Target, pseudouridine synthase from Thermoprotei: MKEKASIEDLVRIERIINYQYGHNLGTKLLEIGSGDIYLVKSATGRLRYMYFRDYLIAVFRASDFSVLFTIRGAQVLKELVAFPHLRVVVENKVSKFIAEGRNVFAKHVIIVDLDLRAGDEVIVVNQRDDLLAVGKLVLSPFEIFSFRRGIAVKVRRGVGVDEVSEDSR

Starting design, a 64-residue minibinder: MSERAREFLQDNPAYWEQLKAIRREAVRKFREKQAEGMTDEDVDALFEEYMRNIEEMIDEAERQ

Predicted complex (target, then binder):
């Protein structure tokens, strides 16, 4: 059952998101939505799910403390950080395939946030900054543009899919 | 990124800095135009210019 976030919970969430994503993202998110944040916690009090009103926007992974934004959460994030922060930008022509949840190959990437590192959670957009997917960057910016072959982003969920998949290849 | 550009950078990694400069200018233009109400045609032209600038960097490097 979701419950309204306490002030203490909001401070915790802000710090976790700022640490993981940078760009003051946690602070920005709470500036626009702190009064509408609801949480689901485990029996031991660990954060599990974050809602904006009735919309699930993030999942908290207990194993590594990762915050994994849903597609709805990523739409919000995209508006909070300037292009190309947190973004992997792909050619318009692959939009449908990525939106369906296929992985992003390096050859289709045309711009990437240079501050990203392999392992980071990222959003995938096309050339028009339309959200296509969320996922994990598996090549550094330099590797994306210098490698002949390889997956640049392991897609967790495409915008055209109803459920989250962590290893759906 | 074009296959030509990727192959060039693999063989000439020092050009990463020039590629980053071309990218920074494209990002600056994108942000400016986005704030002004950019059309799809404007976006397409911007990225065509970006890719052309990369090709020109390669052409110049190969003439040396």
């Amino acid at each position: 059952m979701k419950e309204k976030a306490s002030i203490e919970d909001l401070v915790r969430i802000e710090r976790i998101i700022n640490y993981q994503y940078g760009h003051n993202l946690g602070t920005k998110l709470l500036e626009i939505g702190s009064g509408d944040i609801y949480l689901v916690k485990s029996a031991t009090g660990r954060l599990r799910y974050m809602y904006f009103r009735d919309y699930l926007i993030a999942v908290f992974r207990a194993s590594d403390f990762s915050v994994l934004f849903t597609i709805r959460g990523a739409q919000v994030l995209k508006e909070l950080v300037a292009f190309p922060h947190l973004r992997v930008v792909v050619e318009n022509k692959v939009s449908k395939f990525i939106a369906e949840g296929r992985n992003v190959f390096a050859k289709h990437v045309i711009i990437v946030d240079l501050d990203l590192r392999a392992g980071d959670e990222v959003i995938v957009v096309n050339q028009r900054d339309d959200l296509l997917a969320v996922g994990k960057l598996v090549l550094s910016p330099f590797e994306i543009f210098s490698f002949r072959r390889g997956i640049a982003v392991k897609v967790r969920r495409g915008v055209g899919v109803d459920e989250v998949s962590e290893d759906s290849r | 990124m074009s296959e030509r550009a990727r192959e060039f950078l693999q063989d000439n990694p020092a050009y990463w800095e020039q590629l980053k400069a071309i990218r920074r200018e494209a990002v600056r233009k994108f942000r400016e135009k986005q704030a002004e109400g950019m059309t799809d045609e404007d976006v397409d032209a911007l990225f065509e210019e970006y890719m052309r600038n990369i090709e020109e960097m390669i052409d110049e490097a190969e003439r040396q």

All structures and outcomes described here were predicted by computation, and none was measured.

## Variant 1: Val43 to Gln

Val43, in the binder's third helix, rested against the target's Gln127. Mutating it to Gln was predicted to be highly unfavorable for binding. No reliable pose emerged, so its contacts could not be read, but a longer, polar side chain may have been hard to accommodate. The starting design remained the running best.

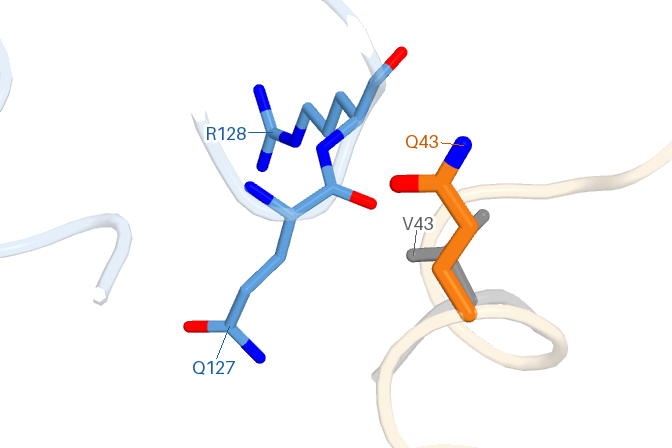
Val43 to Gln beside target Gln127 and Arg128, with the old side chain in gray, the new one in orange and target residues in blue. Only one of the repeated predictions is pictured each time, with dashes for its possible hydrogen bonds; the text counts only contacts that most of the models share.

## Variant 2: Pro13 to Met

Pro13, early in the binder's second helix, touched the target's Phe142. After Pro13 to Met, the binder was expected to bind about as before, and the mutation was not kept. Met reached the same ring, suggesting that either nonpolar side chain could cover it. Elsewhere, binder Val27 gained target Phe83, while contacts with target Leu114 and Phe147 were lost.

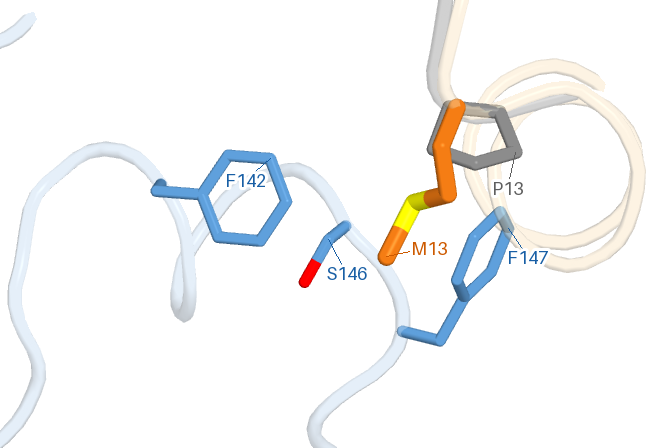
Pro13 to Met, with target Phe142, Ser146 and Phe147.

## Variant 3: Leu9 to Pro

Leu9, in the binder's first helix, packed against the target's Phe145 and Ser146. Changing it to Pro amounted to a major downgrade in predicted binding, and the variant could not be placed with confidence. Proline lacks both leucine's reach and a backbone NH, so it probably removed packing and disturbed the helix.

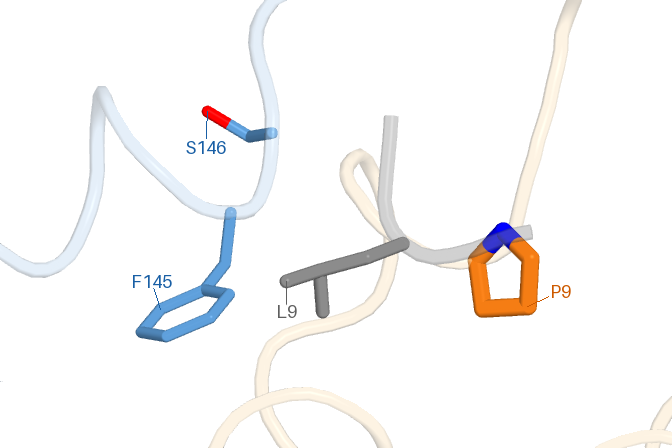
Leu9 to Pro, overlaid on the running best's pose, with target Phe145 and Ser146.

## Variant 4: Leu9 to Ala

The same binder leucine, lying against target Phe145 and Ser146, was shortened to Ala. This appeared strongly detrimental to modelled binding. Ala9 touched only target Phe142, which binder Pro13 no longer reached, and binder Arg6 lost its hydrogen bond to the backbone of target Phe147. Since alanine suits helices, the result suggested that leucine's nonpolar bulk mattered in its own right.

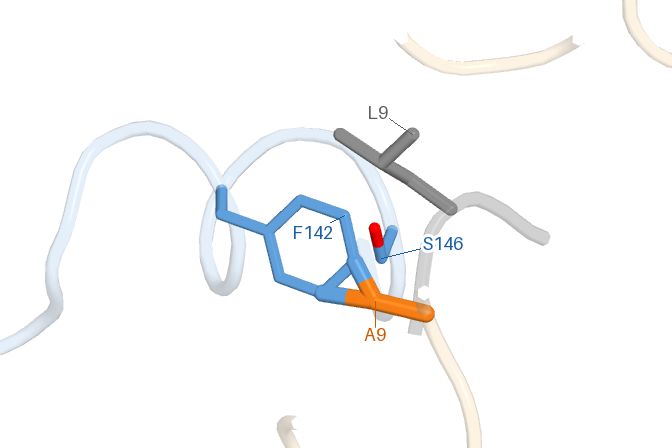
Leu9 to Ala, with the running best overlaid on the variant's pose and target Phe142 and Ser146 drawn.

## Variant 5: Tyr50 to Trp

Tyr50, in the binder's third helix, lay against target Ile110 and Ile111 and hydrogen-bonded to the Ile110 backbone. The modelling suggested that Tyr50 to Trp greatly hindered recognition of the target. Trp kept the packing but not the hydrogen bond. Binder Met1 also lost its backbone bond to target Val109, and binder Asp44 its salt bridge to target Arg128. The larger ring, with no hydroxyl, may have unsettled the fit well beyond its own site.

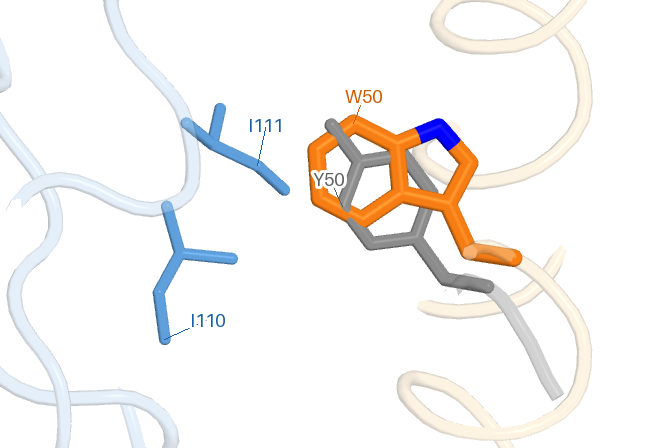
Tyr50 to Trp, with target Ile110 and Ile111.

## Variant 6: Gln10 to Tyr

Gln10, late in the binder's first helix, touched target Ser146 and hydrogen-bonded to its backbone. A Tyr here was computed to be very unfavorable for binding. The prediction gave no dependable arrangement of the two chains, though one plausible reason was a lack of room for a rigid ring so near the target's backbone.

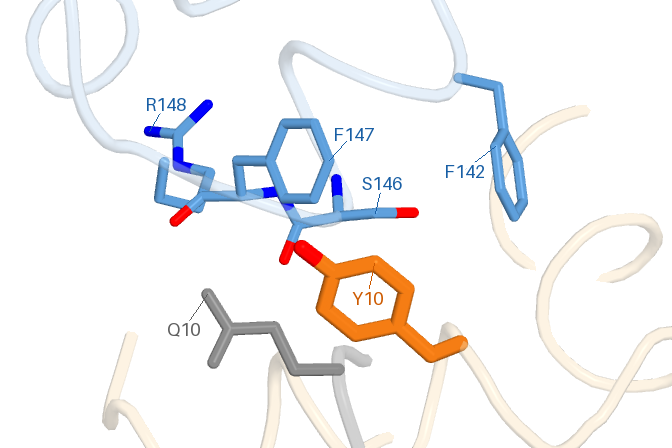
Gln10 to Tyr, with target Phe142, Ser146, Phe147 and Arg148.

## Variant 7: Phe47 to Ala

Phe47, in the binder's third helix, covered the target's Ile110, Ile111 and Gln127. After Phe47 to Ala, the binder was predicted to bind far more loosely, and its position on the target became uncertain. A methyl group probably could not replace the broad nonpolar surface that the ring had offered the isoleucines.

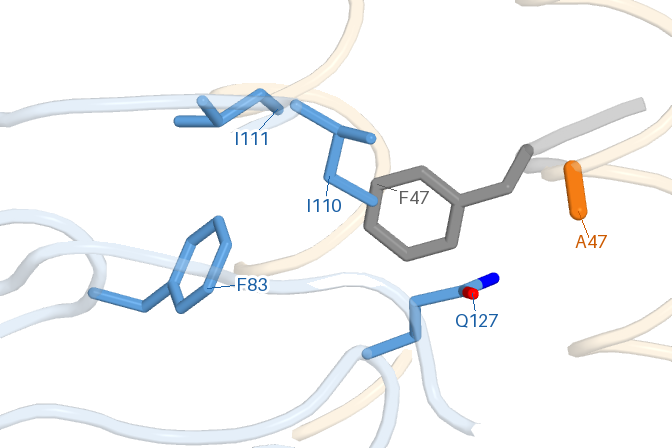
Phe47 to Ala, overlaid on the running best's pose, with target Phe83, Ile110, Ile111 and Gln127.

## Variant 8: Phe30 to Met

Phe30, in the binder's second helix, met the target's Phe83. Replacing it with Met counted as a steep downgrade in computed binding, with no trustworthy pose to inspect. Methionine is also hydrophobic, so the flat, rigid shape of the ring may have been what suited its aromatic partner.

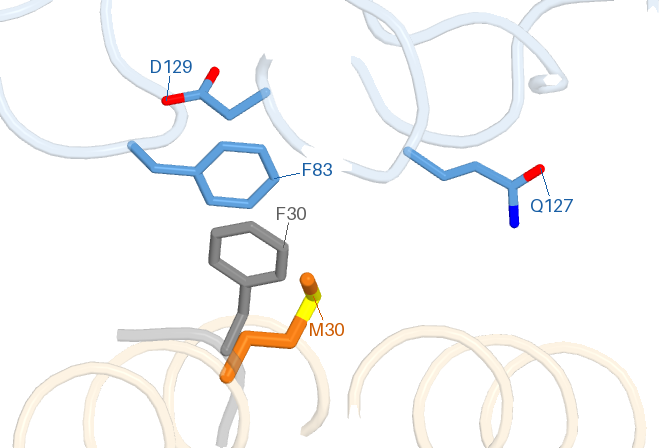
Phe30 to Met, with target Phe83, Gln127 and Asp129.

## Variant 9: Arg6 to Leu

Arg6, in the binder's first helix, ran alongside target Lys107, Phe147 and Arg148 and hydrogen-bonded to the backbone of Ile144, Phe147 and Arg148. Arg6 to Leu appeared severely detrimental in the predictions, which did not settle on a credible complex. Leucine's side chain has no hydrogen-bond donor, and it likely left the target's backbone carbonyls without a partner.

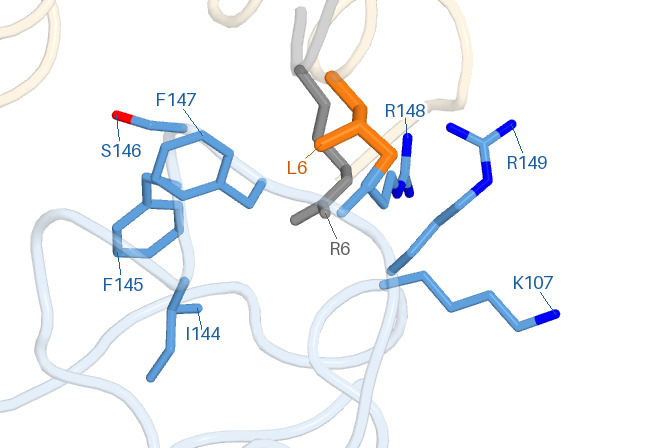
Arg6 to Leu, with target Lys107 and the stretch from Ile144 to Arg149.

## Variant 10: Arg31 to Val

Arg31, in the binder's second helix, hydrogen-bonded to the backbone of target Phe83. The calculations suggested that Arg31 to Val sharply hindered recognition. The binder took a different pose, in which Val31 made no consistent contact with the target. Valine is short, nonpolar and a weaker helix former, and any of these could have contributed.

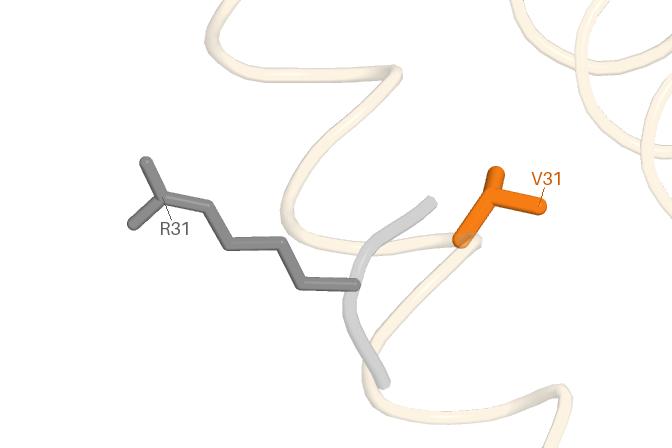
Arg31 to Val, with the running best overlaid on the variant's pose and no target residue near enough to draw.

## Variant 11: Arg6 to Glu

Binder Arg6, which bonded to the target's backbone at Ile144, Phe147 and Arg148, was next changed to Glu. The charge reversal was predicted to be deeply unfavorable for binding and left the pose unresolved. Nearby target Lys107 and Arg148 might seem to invite an acid, but the hydrogen-bond partners here were probably carbonyl oxygens, to which a carboxylate cannot donate.

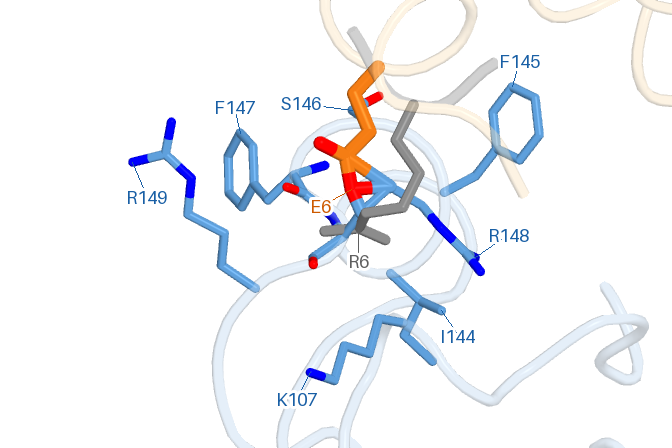
Arg6 to Glu, with target Lys107 and residues Ile144 through Arg149.

## Variant 12: Gln10 to Gly

Binder Gln10, with its packing and hydrogen bond at target Ser146, was reduced to Gly. After this mutation the binder was predicted to bind tighter, and the variant became the running best. Gly10 only grazed Ser146, so the hydrogen bond was evidently dispensable. Read alongside the Tyr variant, this suggested a cramped spot where removing the side chain let the helix seat more comfortably.

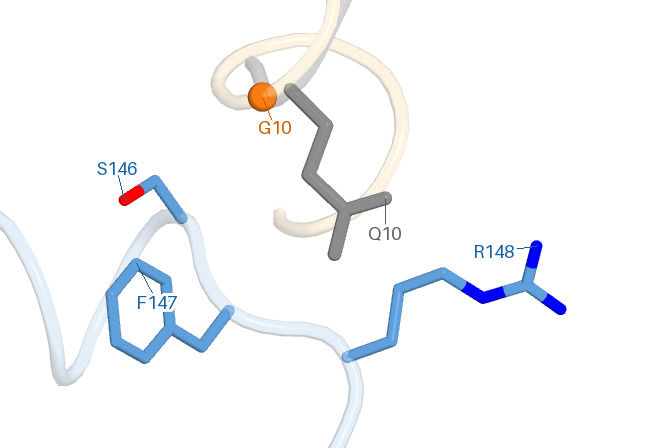
Gln10 to Gly, with target Ser146, Phe147 and Arg148.

## Variant 13: Arg23 to Gln

In the running best, Arg23 of the binder's second helix touched target Leu114 and hydrogen-bonded to the Val112 backbone. Arg23 to Gln was an upgrade to predicted binding and was carried forward with Gly10 as the new running best. Gln preserved those contacts and added packing on target Ile111, while binder Arg24 now reached Leu114. A shorter, neutral amide may have satisfied the backbone without placing a charge among hydrophobic side chains.

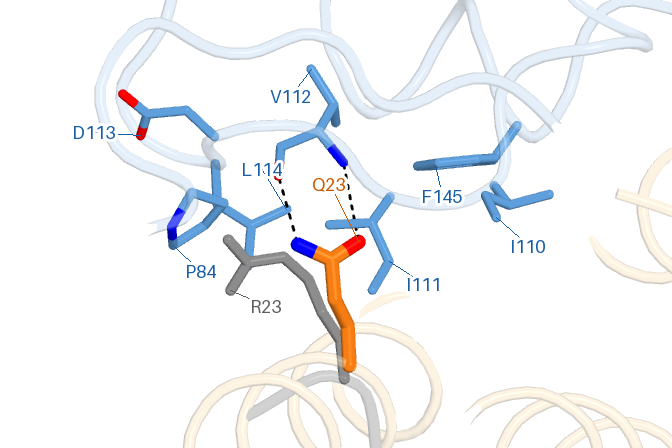
Arg23 to Gln, with target Pro84, Ile110 through Leu114, and Phe145.

## Variant 14: Arg6 to Trp

Binder Arg6 now lay against target Lys107 and Phe145 and bonded to the backbone of Phe147 and Arg148. Arg6 to Trp appeared detrimental to computed binding and was dropped. Trp touched target Ala106, Lys107, Phe147 and Arg148, but kept a hydrogen bond only to Arg148. Binder Met1 lost its backbone bond to target Val109, and binder Leu9 came away from target Phe142 and Phe145. The indole seemed to replace only part of arginine's bonding while displacing useful neighbors.

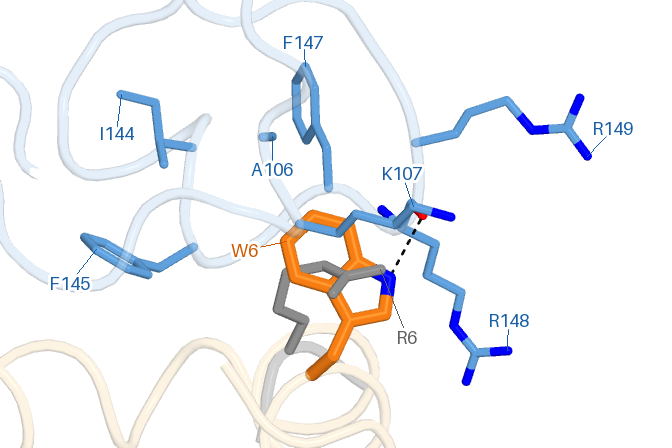
Arg6 to Trp, with target Ala106, Lys107, Ile144, Phe145, Phe147, Arg148 and Arg149.

## Variant 15: Met51 to Phe

Met51, in the binder's third helix, had no persistent contact with the target. The modelling suggested that Met51 to Phe left recognition essentially unchanged, so the running best stood. The ring reached target Ile110, and binder Arg6 traded a backbone hydrogen bond at target Arg148 for one at Ala106. The added packing may have been worth little because binder Phe47 already covered Ile110.

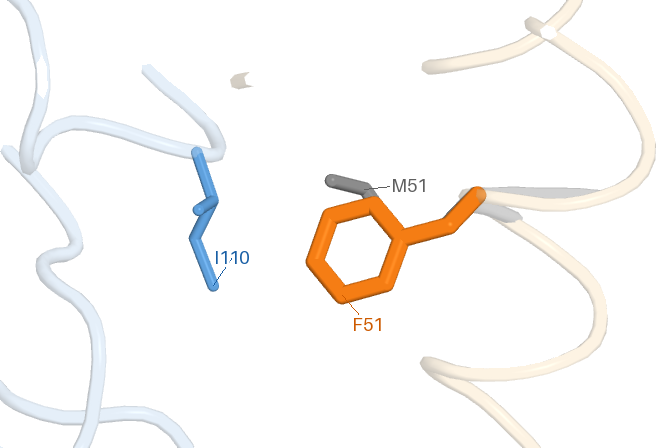
Met51 to Phe, with target Ile110.

## Variant 16: Val43 to Ala

Binder Val43 sat against target Gln127 and Arg128 in the running best. Trimming it to Ala was predicted to be roughly neutral for binding, and Val was retained. Ala only brushed those residues, while binder Phe30 gained target Asp129 and binder Asp44 hydrogen-bonded to target Asn92. Together with the Gln variant, this suggested that staying small or nonpolar mattered more here than valine's particular packing.

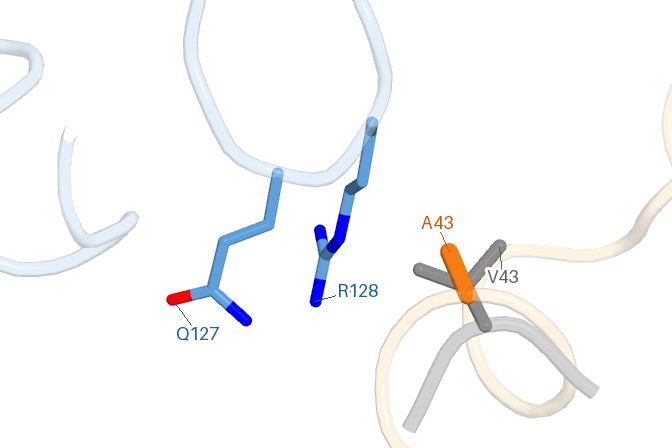
Val43 to Ala, with target Gln127 and Arg128.

## Variant 17: Arg31 to Lys

Binder Arg31 now hydrogen-bonded to target His85 as well as the Phe83 backbone. After Arg31 to Lys, the binder was expected to bind much as before, and the mutation was not adopted. Lys lost both bonds and made only glancing contact with target Ala82 and Phe83, while binder Val27 gained target Ile111. Those bonds therefore seemed inessential. Length, positive charge or helix preference, which Lys shares with Arg and Val lacks, may have mattered more.

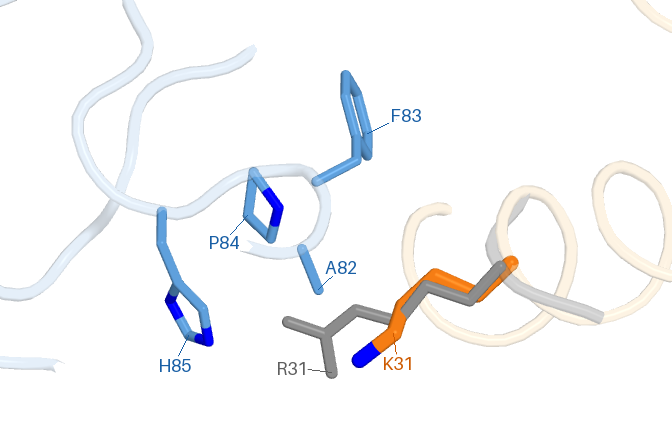
Arg31 to Lys, with target Ala82, Phe83, Pro84 and His85.

## The final design

The best design overall carried Gln10 to Gly and Arg23 to Gln. Its predicted binding was far better than that of the starting design, and its interface was modelled with confidence.

Final sequence: MSERAREFLGDNPAYWEQLKAIQREAVRKFREKQAEGMTDEDVDALFEEYMRNIEEMIDEAERQ

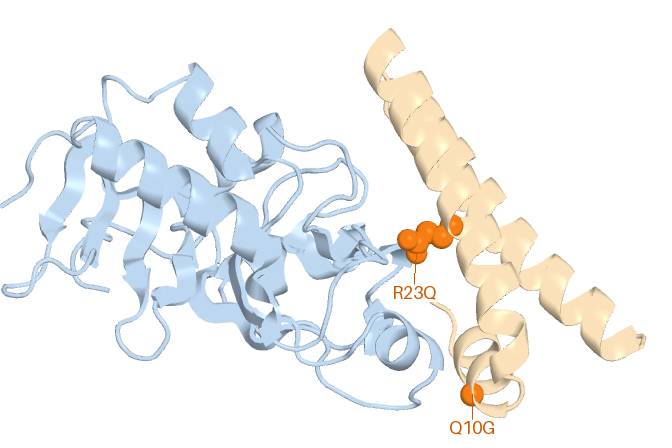
The final complex, with the target in pale blue, the binder in pale orange and the positions changed from the start as orange spheres.

## What the predictions favored for this target

The predictions favored nonpolar cover over the target's hydrophobic patches: binder Leu9 on Phe142 and Phe145, Phe47 on Ile110 and Ile111, and Phe30 on Phe83. Shrinking Leu9 or Phe47, putting Pro at position 9, or giving up the ring at position 30 carried a large predicted cost. Binder Trp16 also lay across target Leu114, Pro141, Phe142 and Phe145, and binder Asp40 and Asp44 formed salt bridges with target Arg128, though none of these was mutated.

The target's exposed backbone appeared to call for well-fitted hydrogen-bonding side chains: binder Arg6 at Phe147 and Arg148, Gln23 at Val112, and Tyr50 at Ile110. Leu, Glu and Trp all fell short of Arg at position 6, as did Trp in place of Tyr50.

Elsewhere on the binder, the predictions favored Gly at position 10, a small nonpolar residue at 43, and a long basic residue at 31, with Tyr, Gln and Val, respectively, the ones to avoid. Met at 13 and Phe at 51 were tolerated without a predicted gain.